Scientist: The target is a Lysobacter protein annotated as having a resolvase N-terminal domain. Its site comprises an N-terminal loop rich in prolines and charges, beside hydrophobic strand and helix residues. The binder is a nanobody, and numbering runs sequentially along each chain.

Target sequence: MDPFIIPPTDPREPLRIAMYCQTLWADTDFIGYQKTVITDTLRRCADVPPVLSTYIDNGYCANTQIRPDFQRLLLDVAARKIDVIAVCDWGRLATTDADMGQLLRFFYQHDTLVIECKTTPARLVLLAA

Starting nanobody: QVQLVESGGGLVQSGDSLRLSCTASGRTFIILYIGWYRQAPGKRRELVADISKRGSTLYADSVKGRFTISRDNTKDTVYLQMNSLKPEDTAVYYCNAKLFMDPEDYWGKGTQVTVSS

Modelled complex:
């Protein structure tokens, strides 16, 4: 059995998963690639499908606050509407380890986890020790 | 991976109350469900109550209205308040956790609850 599974283990509460896609410059093909990687990963949760919400910043730097859908995502995390953020890789969220650390602390404070879907199996993104 | 430690079991009389506690340690922030199962001699282990990451509770029909599951502010300790205990509640009570991205359930060692007539 594959040791990695994203199971919705209980049909009472499907996981609320935010798919976040981002490119530095406008590139609908690369956005499409990221969507495919994420959705293929999430399909392996066959028992109870997650509730998926989509956030896309096509042509925005990951090191700026001028990312409209990232701002919407942050508000939804703060409102505790999101259980998991799924990205192709964590570089979609931040450009430095320091910035990513700050984001992870914020996400964990709001009971939100982050997974990278580019790897097989997908990887839970953890704070450095 | 998490470790679960139960406490609070014992011998009580029918109609009495008892409070079980379970404390989780390790990677507790990935716990999706934590709760209690019980196993009487010769019977299968059965769900008694659990509480989800979002605070939703589920109870076995046999304990509804008598048992209450709750969680402390840290979310690392869960309690089972057992009121109006009956001899048929006699069992070993096990803490159980289900984790995000881990197919294995995690179990405590169990605590004996014995309810005499």
């Amino acid at each position: 059995m594959d040791p990695f599974i994203i199971p919705p283990t209980d049909p009472r509460e499907p996981l609320r998963i935010a798919m976040y896609c981002q490119t530095l410059w406008a590139d609908t093909d690369f956005i499409g690639y990221q969507k495919t990687v994420i959705t293929d990963t999430l399909r392996r949760c066959a028992d109870v499908p997650p509730v998926l919400s989509t956030y896309i910043d096509n042509g925005y730097c990951a090191n700026t606050q001028i990312r409209p859908d990232f701002q919407r995502l942050l508000l939804d995390v703060a409102a505790r509407k999101i259980d998991v953020i799924a990205v192709c890789d964590w570089g979609r969220l931040a450009t430095t380890d320091a910035d990513m650390g700050q984001l992870l602390r914020f996400f964990y404070q709001h009971d939100t986890l982050v997974i990278e879907c580019k790897t097989t199996p997908a990887r839970l993104v953890l704070l450095a020790a | 991976q998490v470790q679960l430690v139960e406490s609070g079991g014992g011998l009580v009389q029918s109609g009495d109350s008892l409070r079980l506690s379970c404390t989780a340690s390790g990677r507790t922030f990935i716990i999706l469900y934590i709760g209690w199962y019980r196993q009487a001699p010769g019977k299968r282990r059965e769900l008694v109550a659990d509480i989800s990451k979002r605070g939703s509770t589920l109870y076995a029909d046999s304990v509804k209205g008598r048992f209450t599951i709750s969680r402390d502010n840290t979310k690392d300790t869960v309690y089972l308040q057992m009121n109006s205990l009956k001899p048929e509640d006699t069992a070993v009570y096990y803490c159980n956790a289900k984790l995000f991205m881990d197919p294995e359930d995690y179990w405590g060692k169990g605590t004996q609850v014995t309810v005499s007539s």

Colleague: All the structures and binding changes here are a model's predictions, not experimental observations.

Scientist: What do the nanobody substitutions R27->F in CDR1 and L58->E in CDR2 do in the first trial?

Colleague: The variant is predicted to bind much more weakly than the starting design, which remains the running best. R27 only grazed target L126, while L58 rested against target R12. Glutamate might seem suited to that arginine, but no reliable pose emerges to explain the loss.

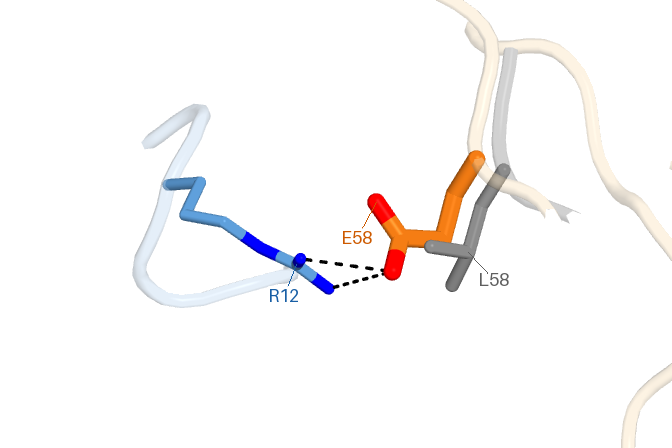
L58->E beside target R12, with old side chains gray, new ones orange and target residues blue in all close-ups. Throughout, dashed lines are the polar contacts of just the one model drawn; the text goes by what most predictions agree on, which may be fewer bonds.

Scientist: What about Y33->N in CDR1 with F100->I in CDR3?

Colleague: That pair is predicted to bind more tightly and becomes the running best. Y33 lay against target R12, whereas N33 hydrogen-bonds to target D10. I100 keeps target L15 and L113 from phenylalanine's broader hydrophobic footprint. The pose shifts, and binder T28 replaces F29 against target Y108 and L126. Either substitution could be responsible.

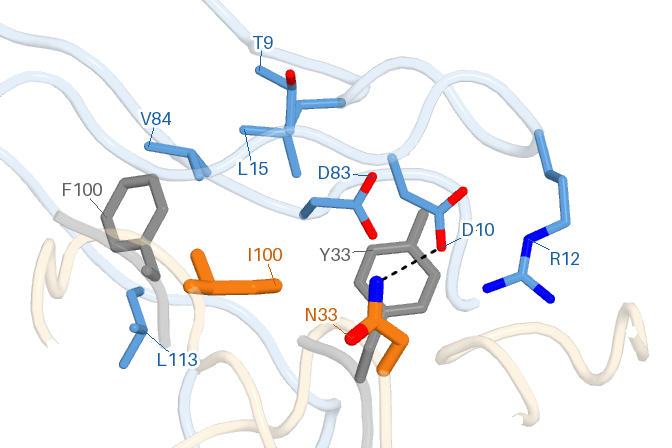
F100->I and Y33->N with target D10, R12, L15 and L113.

Scientist: And T28->S in CDR1 with M101->G in CDR3?

Colleague: Predicted binding is weaker than for the running best. S28 loses threonine's packing on target Y108 and L126, and G101 gives up methionine's on target P7, V84 and I115. Both remove side-chain carbon, probably leaving hydrophobic surface uncovered.

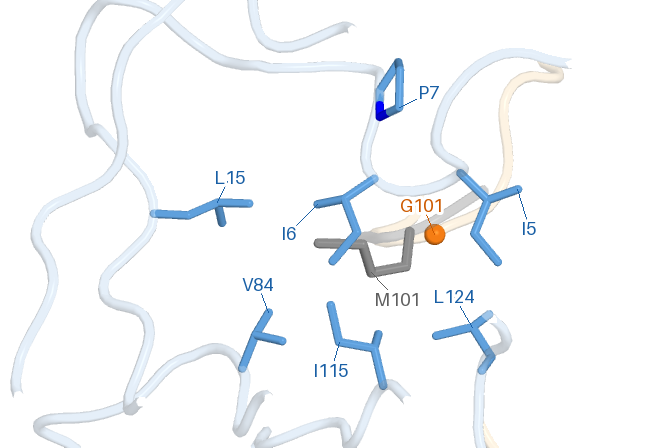
M101->G near target P7, V84 and I115.

Scientist: How does T28->Y fare with S52->T in CDR2?

Colleague: This variant is predicted to bind more tightly, so both substitutions carry forward. Y28 keeps target Y108 and L126 and adds L113 and L127, a patch that plausibly suits a broad ring. T52 retains serine's hydrogen bond to target E13 and also touches R12.

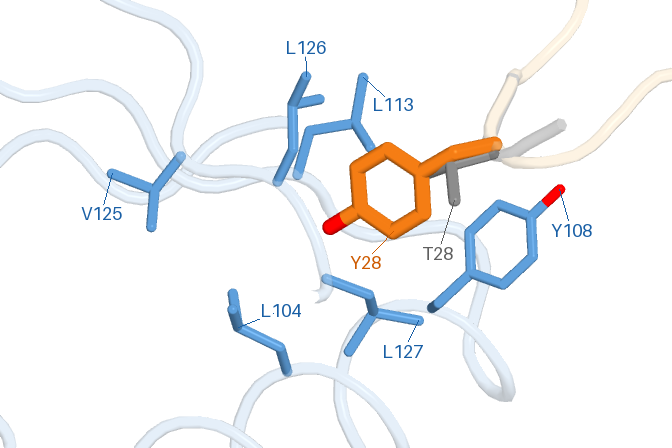
T28->Y among target Y108, L113, L126 and L127.

Scientist: Suppose CDR2 takes R54->T and T57->S?

Colleague: It is predicted to bind much more weakly. R54 made a salt bridge with target E13, hydrogen-bonded to the P14 backbone and lay against R16. Short, neutral threonine holds only E13. Position 57 merely brushes target R12 either way, so losing arginine's reach and charge seems the likelier cause.

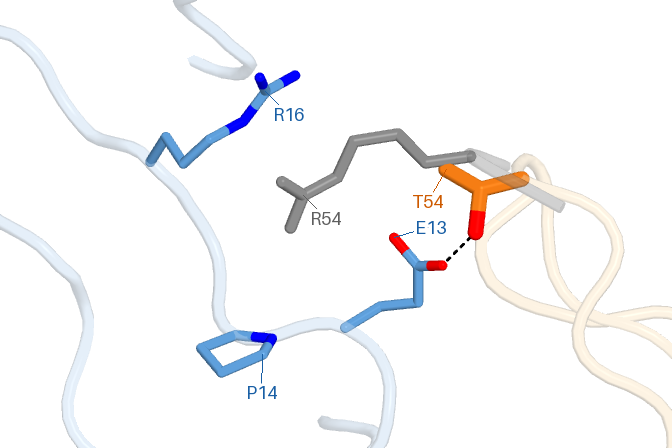
R54->T with target E13, P14 and R16.

Scientist: What follows from S56->H in CDR2 and L99->M in CDR3?

Colleague: Predicted binding is about the same, and the running best stands. H56 keeps serine's contact with target R12 and adds a hydrogen bond to E13, without evident benefit. Both residues at 99 hardly reach target P8.

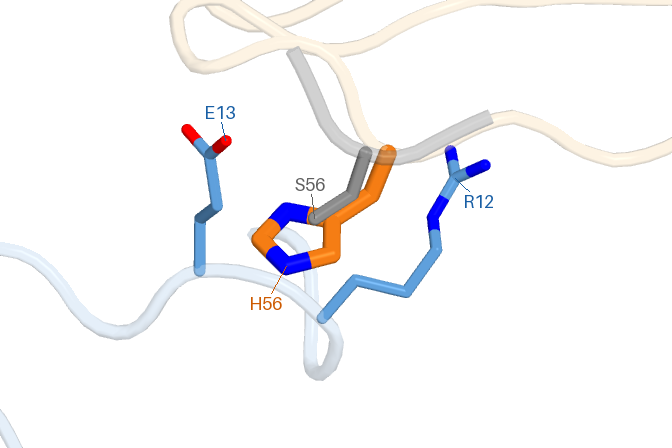
S56->H beside target R12 and E13.

Scientist: And Y28->F with I30->G, both in CDR1?

Colleague: The design is predicted to bind far more weakly. I30 sat against target Y108, D111, T112 and L113. Glycine removes that side chain and may loosen the loop, while F28 lacks only a hydroxyl. That casts suspicion on glycine, but there is no dependable pose to check.

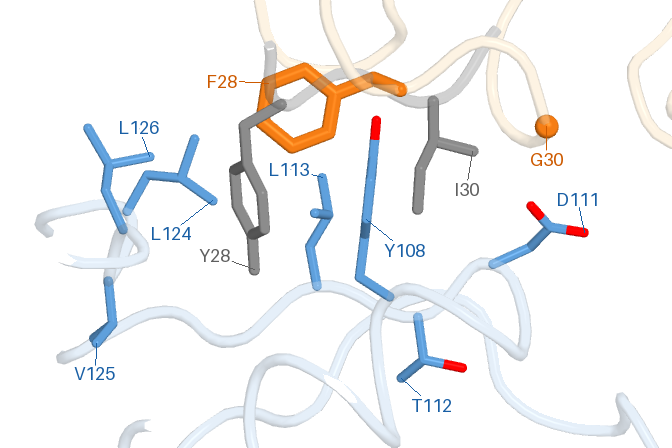
Y28->F and I30->G laid onto the earlier design's pose, near target Y108, D111, L113 and L126.

Scientist: What happens with D50->K and L58->W in CDR2?

Colleague: Together they are predicted to bind much more weakly. D50 formed a salt bridge with target R12, which positively charged lysine cannot replace. L58 only skimmed R12, and W58 finds no lasting contact. Binder L32 and N33 also let go of target D10.

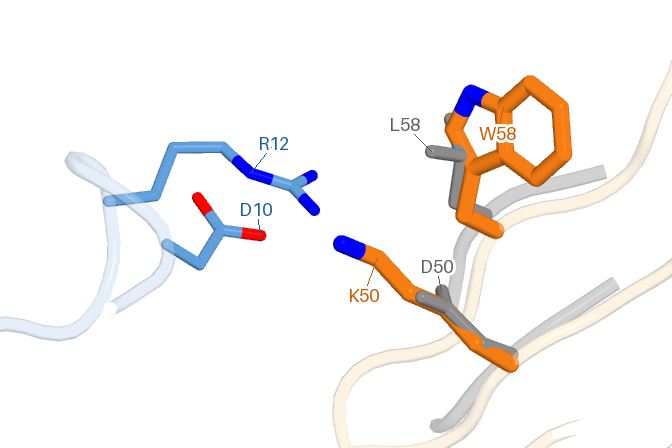
D50->K and L58->W with target D10 and R12.

Scientist: How about L32->W in CDR1 and P103->I in CDR3?

Colleague: This one is predicted to bind more weakly. L32 fitted against target P8, T9 and D10. Tryptophan keeps T9 but moves toward E13, P14, L15 and D83, and binder N33 loses its bond to D10. Position 103 touches target I5 in both. The bulky ring may disturb the fit along the loop.

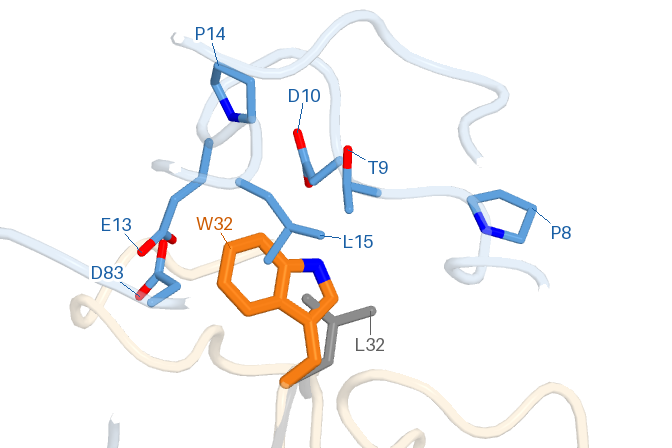
L32->W among target P8, T9, D10, E13, L15 and D83.

Scientist: And D50->K paired with M101->N?

Colleague: The prediction is weaker binding. The salt bridge to target R12 disappears and the pose shifts. Polar N101 touches target L113 instead of methionine's P7, V84 and I115, a nonpolar group that probably suits an amide poorly.

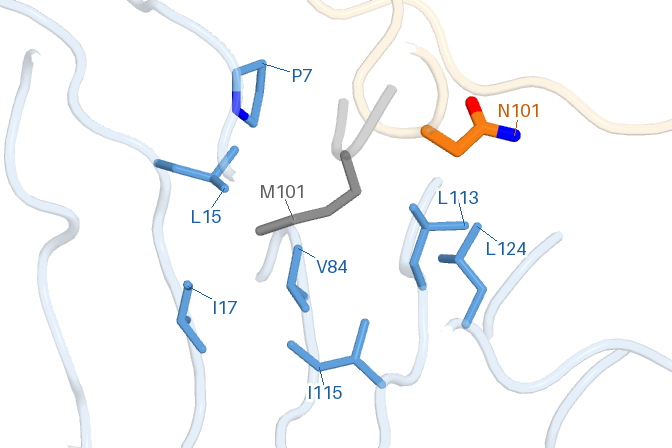
M101->N near target P7, V84, L113 and I115.

Scientist: What about D50->N with L58->W?

Colleague: That is predicted to bind far more weakly. Neither residue holds a steady target contact, and the pose moves. Asparagine has aspartate's shape without its charge, suggesting that target R12 needs an acid, though W58 could share the blame.

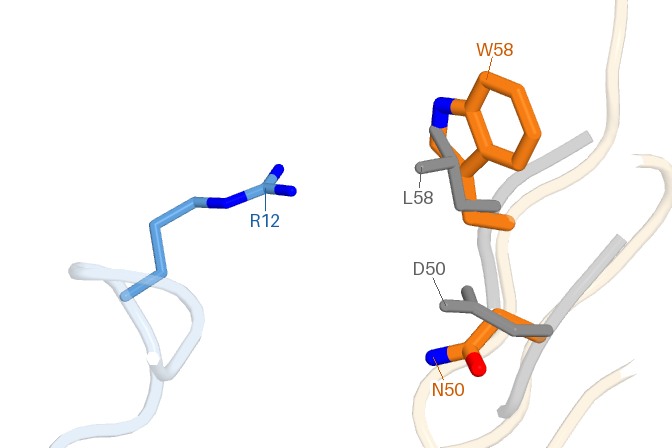
D50->N and L58->W near target R12.

Scientist: What do L58->I and L99->Y give?

Colleague: They give a design predicted to bind more weakly. I58 sits more fully against target R12, and Y99, like leucine, scarcely meets target P8. Those contacts don't explain the loss, although elsewhere binder Y28 leaves target L113 and binder K98 leaves P8.

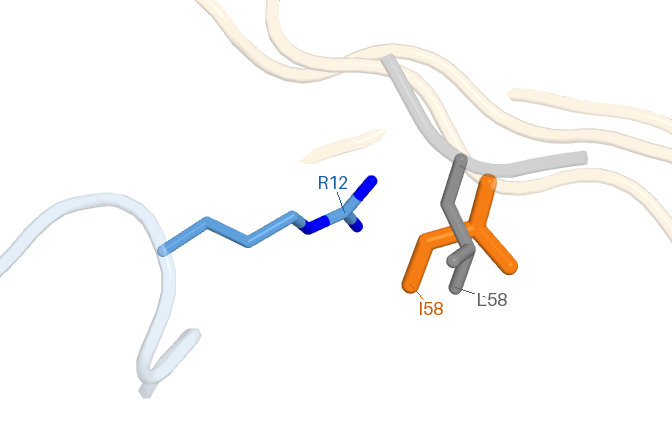
L58->I beside target R12.

Scientist: Suppose Y28->T and I100->F restore those two starting residues?

Colleague: The variant is predicted to bind much more weakly. T28 keeps none of tyrosine's hold on the target's Y108 patch. F100 trades target L15 for I6, V84, I115 and L124, yet the pose shifts and binder I30 loses target Y108 and D111. A wider CDR3 footprint apparently fails to offset the rearranged CDR1.

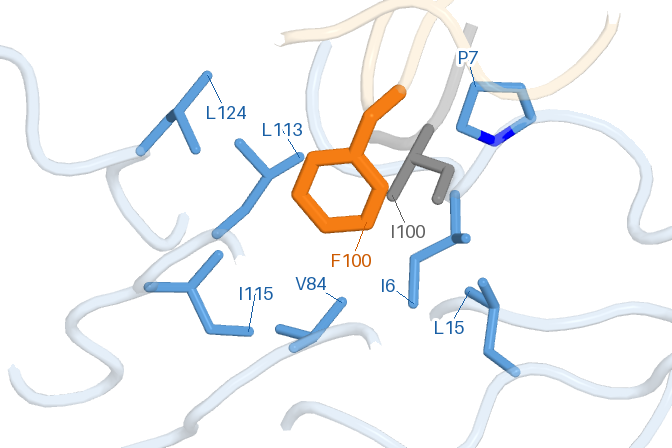
I100->F among target I6, L15, V84, L113, I115 and L124.

Scientist: And T52->A with L58->R?

Colleague: This pair is predicted to bind more tightly and becomes the running best. A52 still touches target E13 but loses threonine's hydrogen bond and its contact with R12. R58 puts a like charge near R12, hardly an obvious gain. However, the backbones of binder G55 and S56 now bond to E13, and binder R54 switches its salt bridge to target D83. The smaller alanine may let CDR2 settle differently, though neither substitution is tested alone.

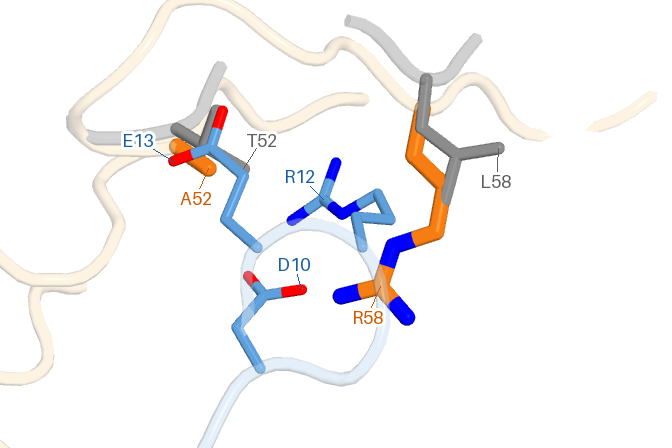
T52->A and L58->R with target D10, R12 and E13.

Scientist: What comes of L32->P and P103->G?

Colleague: Binding is predicted to be much weaker than for the running best. P32 loses leucine's packing along target P8, T9 and D10, and G103 barely reaches target I5, which proline lay against. Moving prolines in and out may also reshape both binder loops.

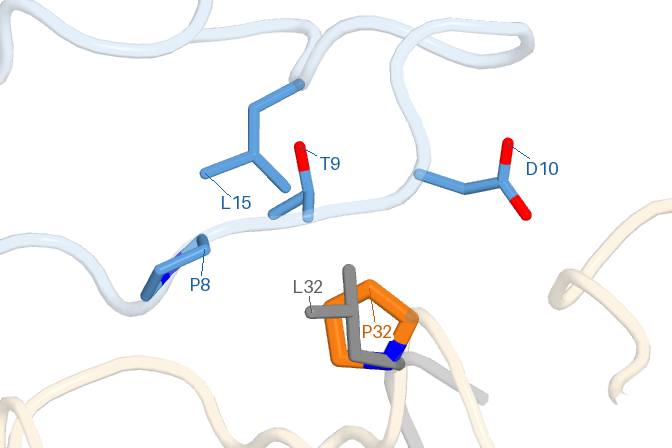
L32->P near target P8, T9, D10 and L15.

Scientist: How does I30->P do alongside S56->H?

Colleague: It is predicted to bind far more weakly. P30 keeps target D111 and L113 but loses Y108 and T112, while binder Y28 slips off L113 and L127. H56 preserves serine's contacts with target R12 and E13 and seemed tolerated earlier, so proline is the likelier problem.

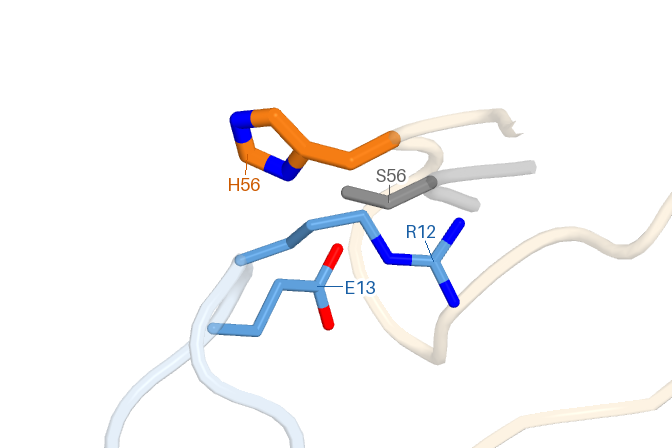
S56->H with target R12 and E13.

Scientist: And R54->F with D102->H in CDR3?

Colleague: The model predicts weaker binding. F54 still lies against target E13 and R16 but cannot make arginine's salt bridge to D83 or hydrogen bond to the P14 backbone. Position 102 hardly touches the target either way, suggesting that bulk cannot replace those polar links.

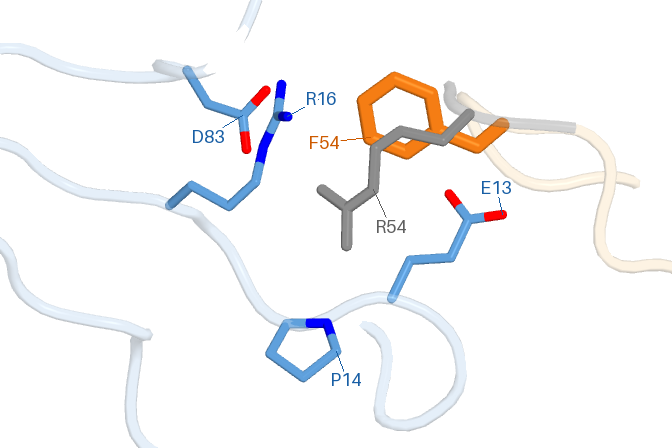
R54->F among target E13, P14, R16 and D83.

Scientist: What about F29->Y in CDR1 with D50->H?

Colleague: That design is predicted to bind more weakly. Position 29 keeps its backbone hydrogen bond to target Y108. H50 loses the salt bridge to target R12, and binder L32 and N33 again release D10, pointing to the missing acid.

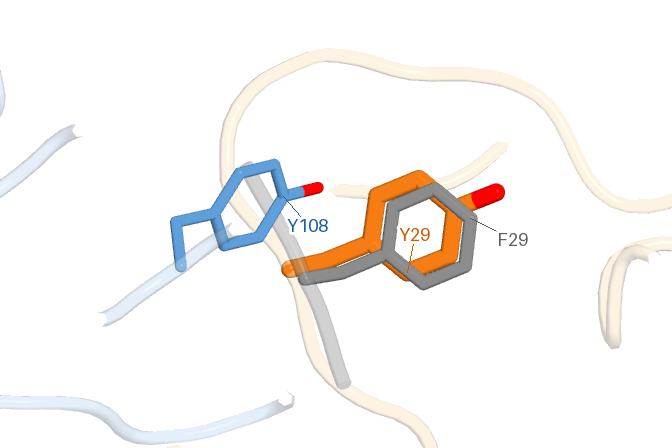
F29->Y beside target Y108.

Scientist: Which design is best overall?

Colleague: The one carrying T28->Y, Y33->N, S52->A, L58->R and F100->I. It is predicted to bind much more tightly than the start, with a confidently modelled interface.

Final nanobody: QVQLVESGGGLVQSGDSLRLSCTASGRYFIILNIGWYRQAPGKRRELVADIAKRGSTRYADSVKGRFTISRDNTKDTVYLQMNSLKPEDTAVYYCNAKLIMDPEDYWGKGTQVTVSS

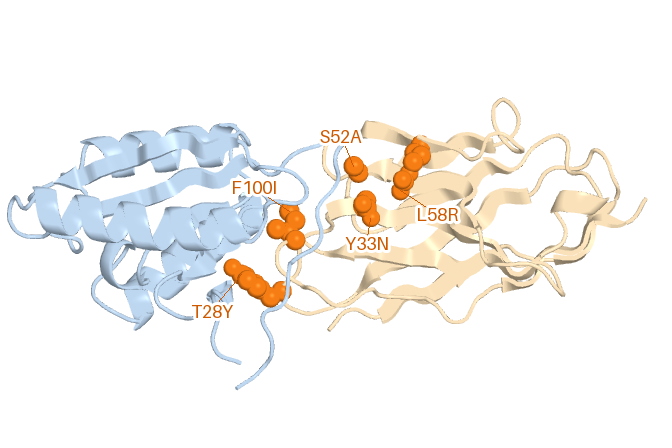
The whole final complex, with the target pale blue, the binder pale orange and side chains that differ from the start as orange spheres.

Scientist: So what does this target want from a binder?

Colleague: The predictions favor hydrophobic cover beside well-placed polar groups, although paired substitutions leave individual credit uncertain. On the binder, that means aromatic Y28 and branched I30 over the target's Y108 and L113 patch, with I100 on target L15 and L113 and a long, nonpolar M101 on P7, V84 and I115. Along the target's loop, they favor binder L32 against P8 through D10, N33 bonding to D10, acidic D50 paired with R12, and basic R54 reaching P14 and D83. A small residue at 52 together with R58 also does well.

They disfavor removing the charge at binder 50 or 54, glycine or proline at 30, tryptophan at 32 or 58, proline at 32, and glycine or asparagine at 101. Extra contacts alone are a poor guide when they come at the cost of these anchors.